# A nanobody on acylphosphatase: which side chains suit the surface?

The target is an acylphosphatase from Roseibium sp., a member of a family of small enzymes that hydrolyse acyl phosphates. The sequence shown may be one domain of it.

Target sequence: MSEITTVHVVVEGRVQGVGYRGWCADAAVERRLSGWVRNLKSGAVEAIFSGPSDTVSDMLEHLWRGPAFARVRAVKPTPSDKVLTGEFEIRESA

The binder is a nanobody of 122 residues, numbered sequentially along the chain rather than by an antibody scheme.

Starting design: QVQLVESGGGSVQAGGSLRLSCAASGSDFTILAGGWYRQAPGKQRELVAAIFEDGFILYADFVKGRFTISRDNAKNTVYLQMNSLKPEDTAVYYCKAYVQPLENPYDIDTYWGQGTQVTVSS

Folding the sequences together gives this model.
């Protein structure tokens, strides 16, 4: 059984106003990941994912696709020592 | 199209080292994520390590500091340095690349190598 891996990520590009947060949450729920996603004032999308390392790795790849009309320019992950549980959430913009 | 060629596999005694290489050839592209997976007989293919476009790295728990993944963007090559090898590491190792073509950046796709055998004897 894989230990829980948590990764914080910032996604840059044309990623707000194109349904990215909803698309991201749906993908995370499908993968049974915990965490959250939100918009940032910079125009980026911020997320955190907790789950098995192979599942988190797959999610990080998937973030490059985005929904229709999204234009992902960068996916910037960093490690986190937090362990998140429960349902994946869409959080208020920051 | 992109082709992945693995090399560096072989047989070693427990405690030994091997360095795997995965060279990507083809049209101009960016490797968004590179990775190594392994599959032992009777088991499912499992992640060993992944390295992302900005250099972020994930390792499977069983690696425990023994392996190091790296990439050379100029050569479109991903490496896996495997140290302190154990008989449990015996498997076929597959390179994976998640690739964005430069001329068709929306045509992102996954490519797999043919696999290279790693055998660690006690």
């Amino acid at each position: 059984m894989s230990e829980i891996t948590t990764v914080h990520v910032v996604v840059e590009g044309r990623v707000q106003g194109v349904g990215y947060r909803g698309w991201c949450a749906d993908a995370a729920v499908e993968r049974r990941l915990s965490g959250w996603v939100r918009n940032l004032k910079s125009g980026a999308v911020e997320a955190i994912f907790s789950g098995p390392s192979d599942t988190v790795s797959d999610m990080l790849e998937h973030l490059w696709r985005g929904p229709a009309f999204a234009r992902v320019r960068a996916v910037k992950p960093t490690p986190s020592d937090k362990v998140l549980t429960g349902e994946f959430e869409i959080r208020e913009s920051a | 199209q992109v082709q992945l060629v693995e090399s560096g596999g072989g047989s070693v005694q427990a405690g030994g080292s091997l360095r795997l290489s995965c060279a990507a050839s083809g049209s101009d592209f960016t490797i968004l994520a590179g990775g190594w997976y392994r599959q032992a007989p009777g088991k499912q293919r499992e992640l060993v390590a992944a390295i992302f476009e900005d250099g972020f790295i994930l390792y499977a728990d069983f690696v425990k500091g023994r392996f190091t993944i790296s990439r050379d963007n100029a050569k479109n090559t991903v490496y896996l340095q495997m140290n302190s090898l154990k008989p449990e590491d015996t498997a076929v190792y597959y390179c994976k690349a998640y690739v964005q073509p430069l001329e068709n950046p929306y045509d992102i796709d996954t490519y797999w190598g043919q696999g290279t055998q790693v055998t660690v004897s006690s």

How does the starting design sit? It covers a surface built from target helix residues, including Leu60, Glu61, Trp64 and Arg65, and from strand residues, including Val7, Arg71 and Pro77 to Pro79. From CDR1, binder Leu32 lies against Trp64 and Ala33 against Glu61. From CDR2, Phe52 touches Ser57 and Leu60, while Phe56 reaches Val7, Leu60 and the Pro77-Thr78-Pro79 stretch. From CDR3, Lys96 forms a salt bridge with Glu61, Tyr98 hydrogen-bonds to Glu61's backbone and to Arg65, Tyr106 contacts Arg71, and Ile108 rests on Trp64. In the framework, Asp61 hydrogen-bonds to the backbone of Glu3, although both carry negative charge.

Structures and binding changes alike are computed here; nothing has been measured. Each candidate is compared with the current lead, at first the starting design.

## 1. What if Tyr106, in CDR3, becomes leucine?

With p.Tyr106Leu, predicted affinity is essentially unchanged, and the starting design stays the current lead. Tyr106 both touches target Arg71 and hydrogen-bonds to it; Leu106 keeps the touch and loses the bond. That hydrogen bond probably adds little here.

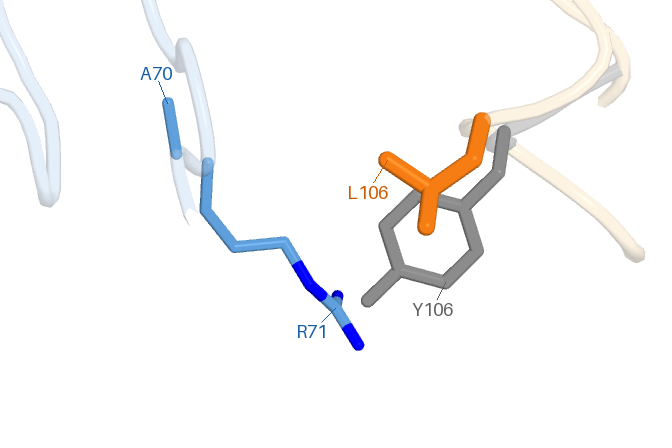
p.Tyr106Leu near target residues Ala70 and Arg71, with the old side chain gray, the new one orange and the target blue. Dashes in these pictures mark polar contacts in a single prediction; the text goes by what most predictions agree on, which may be fewer bonds.

## 2. What if Glu53, in CDR2, becomes lysine?

The p.Glu53Lys candidate is predicted to bind more tightly, and it becomes the current lead. Glu53 only grazes target Trp64, whereas Lys53 lies against it. The likely gain is that lysine's longer chain can cover more of the aromatic ring.

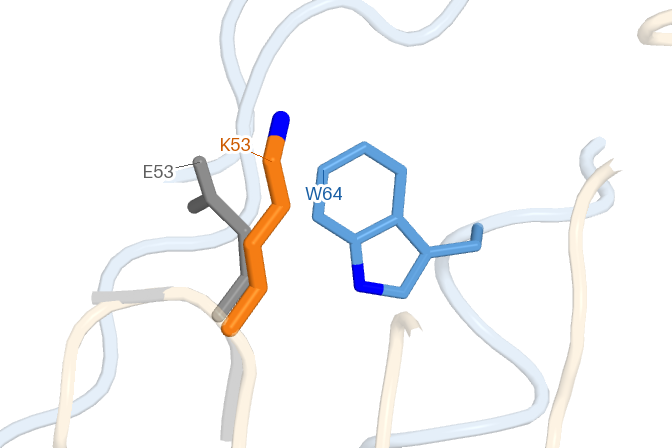
p.Glu53Lys beside target Trp64.

## 3. What if Ile108, in CDR3, becomes glutamate?

Carrying p.Ile108Glu, the candidate is expected to be a far weaker binder, so the current lead is kept. Ile108 rests on target Trp64, and its backbone hydrogen-bonds to Arg65. The model gives no trustworthy placement for the variant, so its new contacts cannot be read. A charged group is probably a poor replacement for a greasy one against tryptophan.

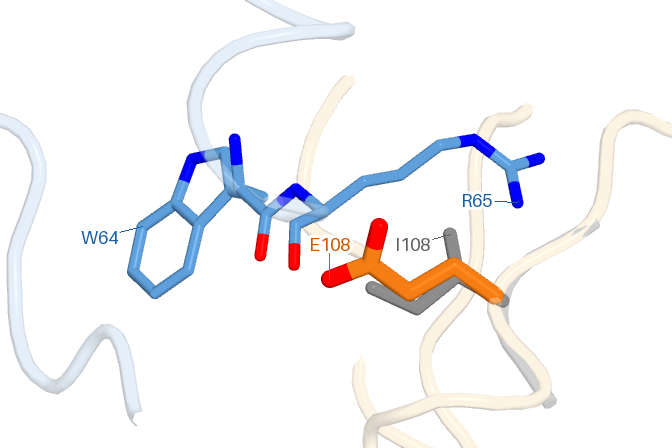
p.Ile108Glu laid onto the earlier design's pose, with target Trp64 and Arg65.

## 4. What if Tyr98, in CDR3, becomes leucine?

Predicted affinity is higher with p.Tyr98Leu, which is carried forward as the current lead. Tyr98 touches target Glu61 and hydrogen-bonds to its backbone and to Arg65. Leu98 gives up both bonds but touches Trp64 as well as Glu61. Tyr106 also loses its hydrogen bond to Arg71. Greasy contact with Trp64 may outweigh the lost polar ones.

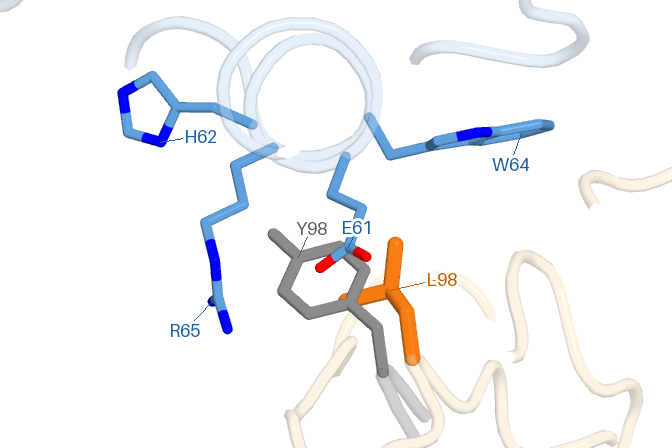
p.Tyr98Leu with target residues Glu61, His62, Trp64 and Arg65.

## 5. What if Tyr106 becomes glycine?

This substitution, p.Tyr106Gly, leaves predicted affinity about level, and the current lead does not change. Tyr106 now only rests against target Arg71, and Gly106, with no side chain, makes no lasting contact. The contact at this position therefore seems to contribute little.

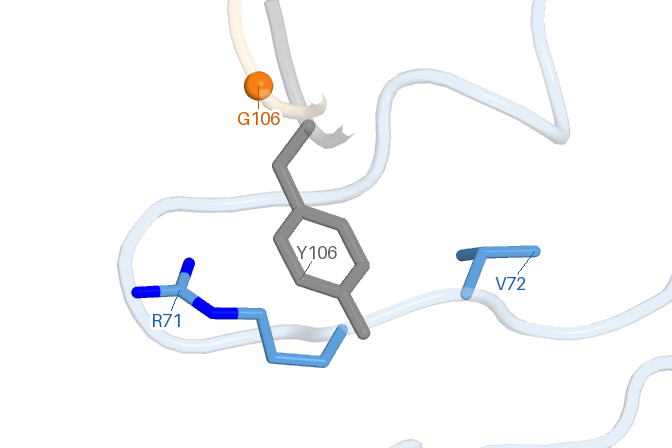
p.Tyr106Gly near target residues Arg71 and Val72.

## 6. What if Phe56, in CDR2, becomes aspartate?

A far weaker binder is expected from p.Phe56Asp, and the current lead stands. Phe56 touches target Val7, Leu60, Pro77, Thr78 and Pro79. No reliable pose emerges for the variant. The likely problem is a small, charged side chain where a large greasy one had mostly nonpolar neighbours.

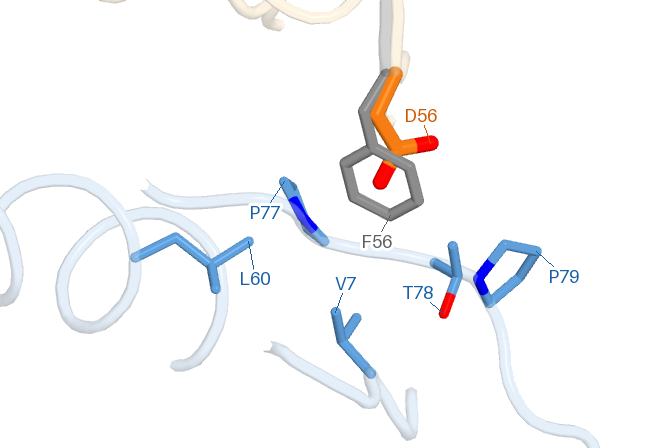
p.Phe56Asp laid onto the earlier design's pose, with target residues Val7, Leu60, Pro77, Thr78 and Pro79.

## 7. What if Leu32 becomes tyrosine, Phe56 tryptophan and Tyr59 histidine, all at once?

Together, p.Leu32Tyr, p.Phe56Trp and p.Tyr59His give a candidate predicted to bind far more weakly; the current lead remains. Leu32 sits on target Trp64, Phe56 fills the Val7, Leu60 and Pro77-Pro79 area, and Tyr59, in CDR2, just brushes Ser53. The variant's pose is too uncertain to interpret. Larger side chains at 32 and 56 may not fit, but the three substitutions cannot be separated.

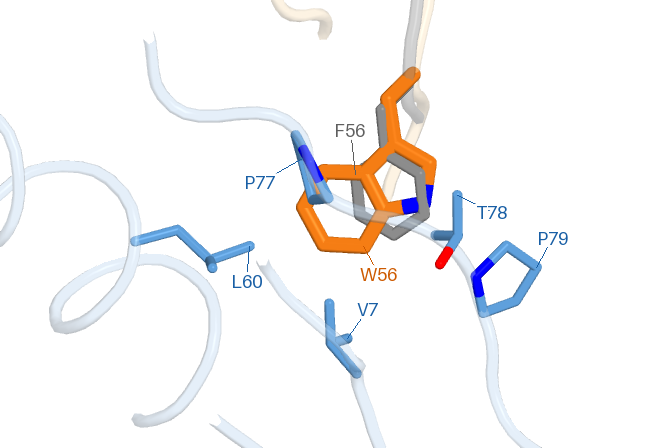
p.Phe56Trp laid onto the earlier design's pose, with target residues Val7, Leu60, Pro77, Thr78 and Pro79.

## 8. What if Tyr106 becomes alanine?

For p.Tyr106Ala, no real change in affinity is predicted, and the current lead is retained. Tyr106's contact with target Arg71 disappears, as the short Ala106 holds on to nothing steadily. Once more, this contact appears dispensable.

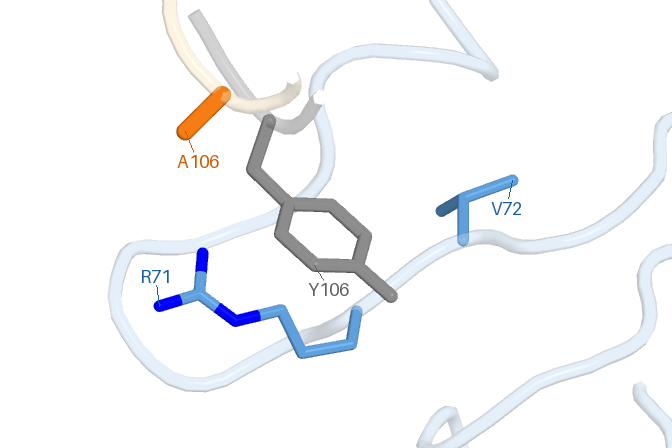
p.Tyr106Ala near target residues Arg71 and Val72.

## 9. What if Ala33, in CDR1, becomes asparagine?

Predicted affinity is far lower with p.Ala33Asn, so the current lead holds its place. Ala33 sits snugly against target Glu61, while Asn33 makes only marginal contact with Glu61 and Trp64. The larger, polar side chain probably disturbs a close fit.

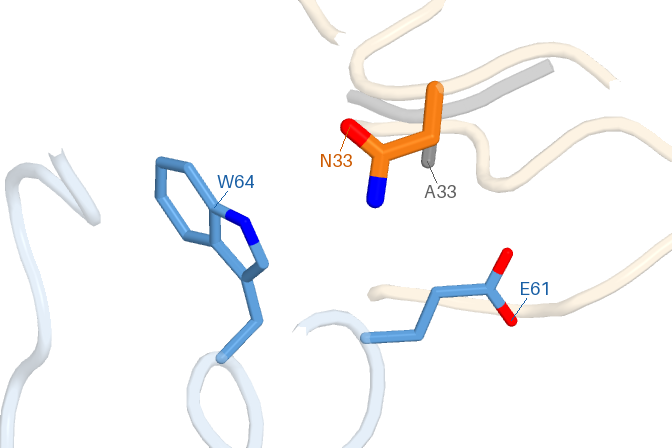
p.Ala33Asn with target residues Glu61 and Trp64.

## 10. What if Leu98 becomes glycine?

The p.Leu98Gly candidate is expected to be a much weaker binder, and the current lead keeps its leucine. Leu98 touches target Glu61 and Trp64. The variant has no dependable modelled pose, but glycine has no side chain to fill that space, which probably explains much of the loss.

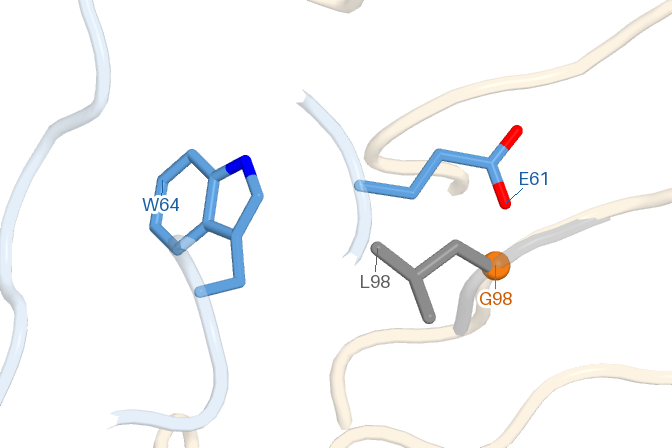
p.Leu98Gly laid onto the earlier design's pose, with target residues Glu61 and Trp64.

## 11. What if Phe52 and Phe56 both become leucine while Lys96 becomes isoleucine?

Combining p.Phe52Leu, p.Phe56Leu and p.Lys96Ile is predicted to weaken binding greatly, and the current lead is unchanged. Phe52 touches target Ser57 and Leu60, Phe56 covers Val7, Leu60 and Pro77-Pro79, and Lys96 pairs with Glu61. Where the new side chains would settle is unclear. Isoleucine cannot form a salt bridge, which may be part of the cost, but blame cannot be divided among the three.

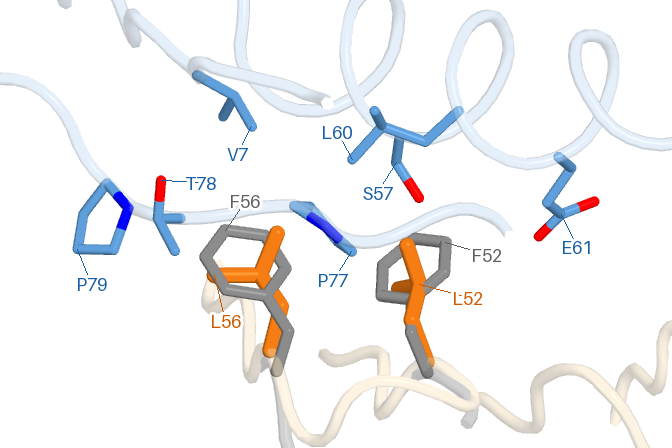
p.Phe56Leu and p.Phe52Leu laid onto the earlier design's pose, with target residues Val7, Ser57, Leu60, Glu61, Pro77, Thr78 and Pro79.

## 12. What if Leu98 becomes glycine, Tyr106 tryptophan and Asp109 phenylalanine?

With p.Leu98Gly, p.Tyr106Trp and p.Asp109Phe together, the candidate is expected to bind far more weakly, and the current lead survives. Gly98 loses the side-chain contacts with target Glu61 and Trp64, keeping only a hydrogen bond from its backbone to Glu61. Trp106 still touches Arg71, Phe109 loses Asp109's faint contact with Arg65, and Asp61 loses its bond to Glu3's backbone. Gly98 is the likeliest culprit, since alone it was also predicted to be far worse.

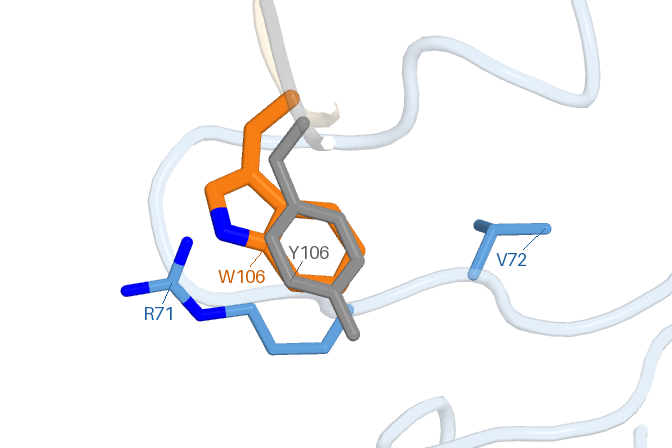
p.Tyr106Trp near target residues Arg71 and Val72.

## 13. What if Gly34 becomes serine while Asp54 and Asp109 become asparagine?

The trio p.Gly34Ser, p.Asp54Asn and p.Asp109Asn is predicted to bind more tightly, and all three enter the current lead. Asp54, in CDR2, has no steady contact; Asn54 touches target Pro77 and hydrogen-bonds to its backbone. Phe52 also gains contact with Pro77. Position 34, in CDR1, stays out of contact, and position 109, in CDR3, still only skims Arg65. Asn54 may therefore drive the gain, though nothing isolates it.

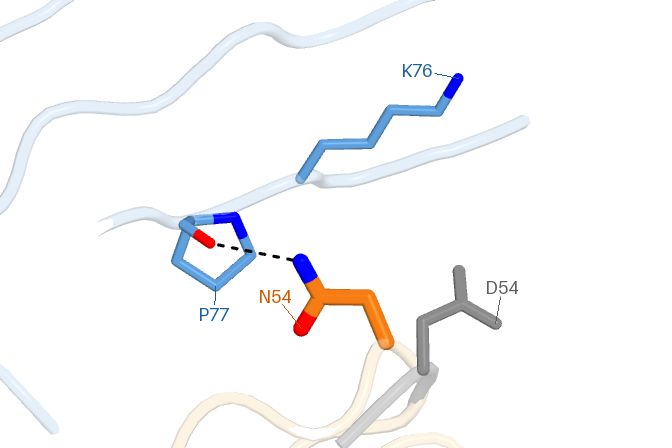
p.Asp54Asn with target residues Lys76 and Pro77.

## 14. What if Tyr106 becomes glutamate?

Predicted affinity stays roughly where it was with p.Tyr106Glu, so the current lead is not replaced. Tyr106's contact with target Arg71 gives way to a salt bridge from Glu106, and Lys53 settles against Trp64. Even opposite charges bring no predicted gain, perhaps because Arg71 is a minor anchor.

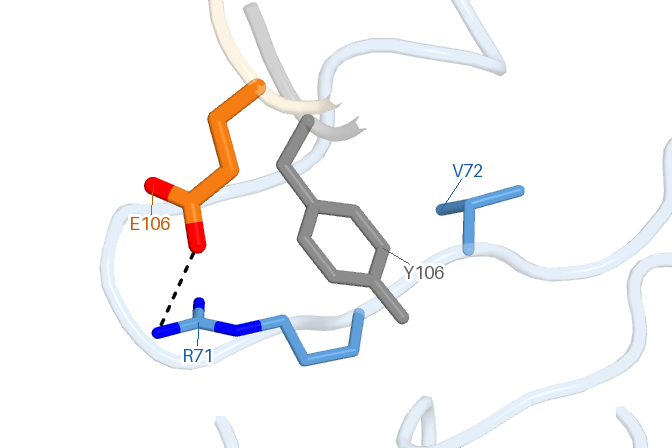
p.Tyr106Glu near target residues Arg71 and Val72.

## 15. What if Leu32, in CDR1, becomes phenylalanine?

A weaker binder is expected from p.Leu32Phe, and the current lead keeps Leu32. Both side chains rest on target Trp64, and Tyr106 even regains a hydrogen bond to Arg71. The contacts do not explain the drop; phenylalanine's greater bulk may fit less well.

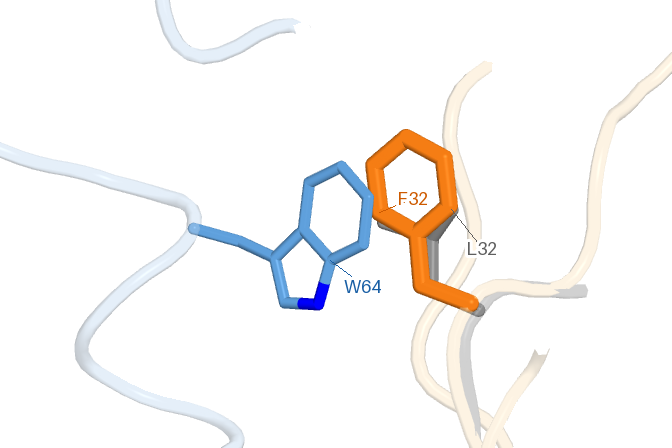
p.Leu32Phe beside target Trp64.

## 16. What if Tyr106 becomes histidine?

Swapping in p.Tyr106His makes no meaningful difference to predicted affinity, and the current lead stays. His106 keeps the contact with target Arg71 and adds a hydrogen bond. As with the other side chains tried here, that extra bond seems to matter little.

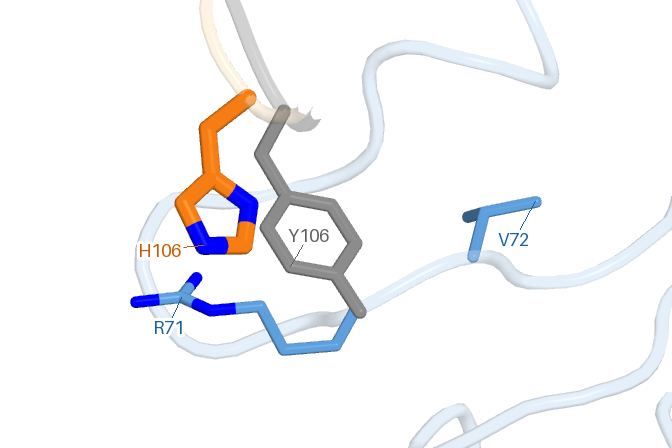
p.Tyr106His near target residues Arg71 and Val72.

## 17. What if Leu32 becomes phenylalanine, Phe52 leucine and Tyr106 arginine?

The combination of p.Leu32Phe, p.Phe52Leu and p.Tyr106Arg is predicted to bind much more weakly, leaving the current lead in place. Phe32 still rests on target Trp64, but Leu52 keeps Leu60 and Pro77 while losing Ser57. Arg106 finds no steady partner, and Asn54 loses both its contacts with Pro77. Phe32 alone was predicted to be weaker, so it may contribute; the rest of the loss cannot be assigned.

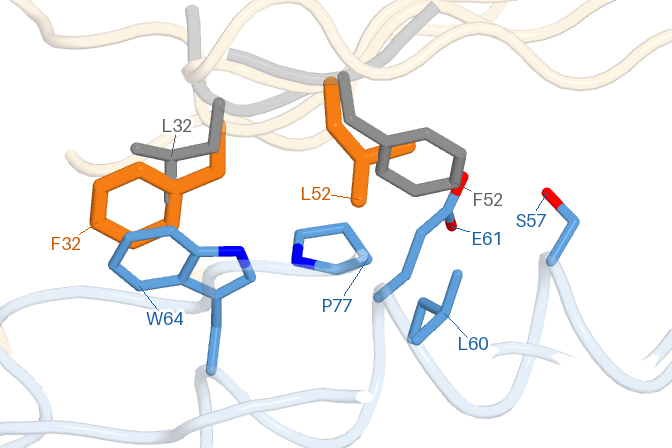
p.Phe52Leu and p.Leu32Phe with target residues Ser57, Leu60, Glu61, Trp64 and Pro77.

## Which design comes out best, and what does this target want?

The overall best carries p.Glu53Lys, p.Tyr98Leu, p.Gly34Ser, p.Asp54Asn and p.Asp109Asn, and is predicted to bind far more tightly than the starting design.

Final design: QVQLVESGGGSVQAGGSLRLSCAASGSDFTILASGWYRQAPGKQRELVAAIFKNGFILYADFVKGRFTISRDNAKNTVYLQMNSLKPEDTAVYYCKALVQPLENPYDINTYWGQGTQVTVSS

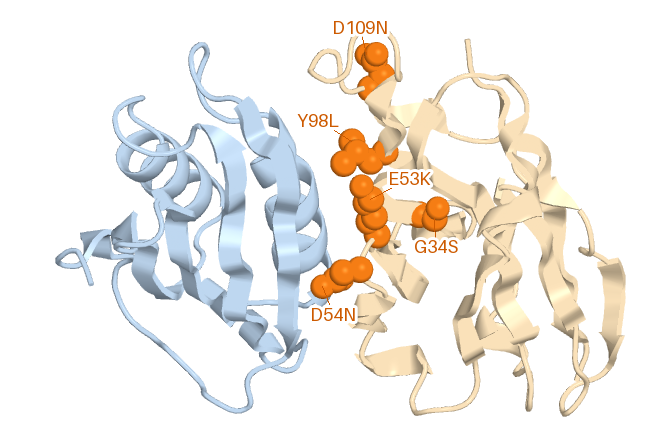
The whole final complex, with the target pale blue, the binder pale orange and the side chains that differ from the start shown as orange spheres.

The predictions favor greasy side chains around target Trp64: leucine at 32 and 98, and isoleucine at 108. Leucine is preferred to phenylalanine at 32, to tyrosine or glycine at 98, and isoleucine to glutamate at 108. Beside them, position 33 wants to stay small, as alanine, against Glu61.

Phenylalanine at 56 suits the patch formed by Val7, Leu60 and Pro77-Pro79. Aspartate there is predicted to be very costly; tryptophan and leucine appeared only in losing combinations, so their own effects are unknown. The same doubt covers leucine at 52 and the loss of Lys96, whose positive charge matches Glu61.

Lysine is favored over glutamate at 53, and asparagine at 54 looks promising near Pro77's backbone, though its benefit was never separated from its companions. Position 106 is permissive: leucine, glycine, alanine, glutamate and histidine are all predicted to do about as well as tyrosine, so Arg71 is a poor place to seek gains. What the predictions most clearly advise against is a negative charge at 56 or 108, a bare glycine at 98, or added polar bulk at 33.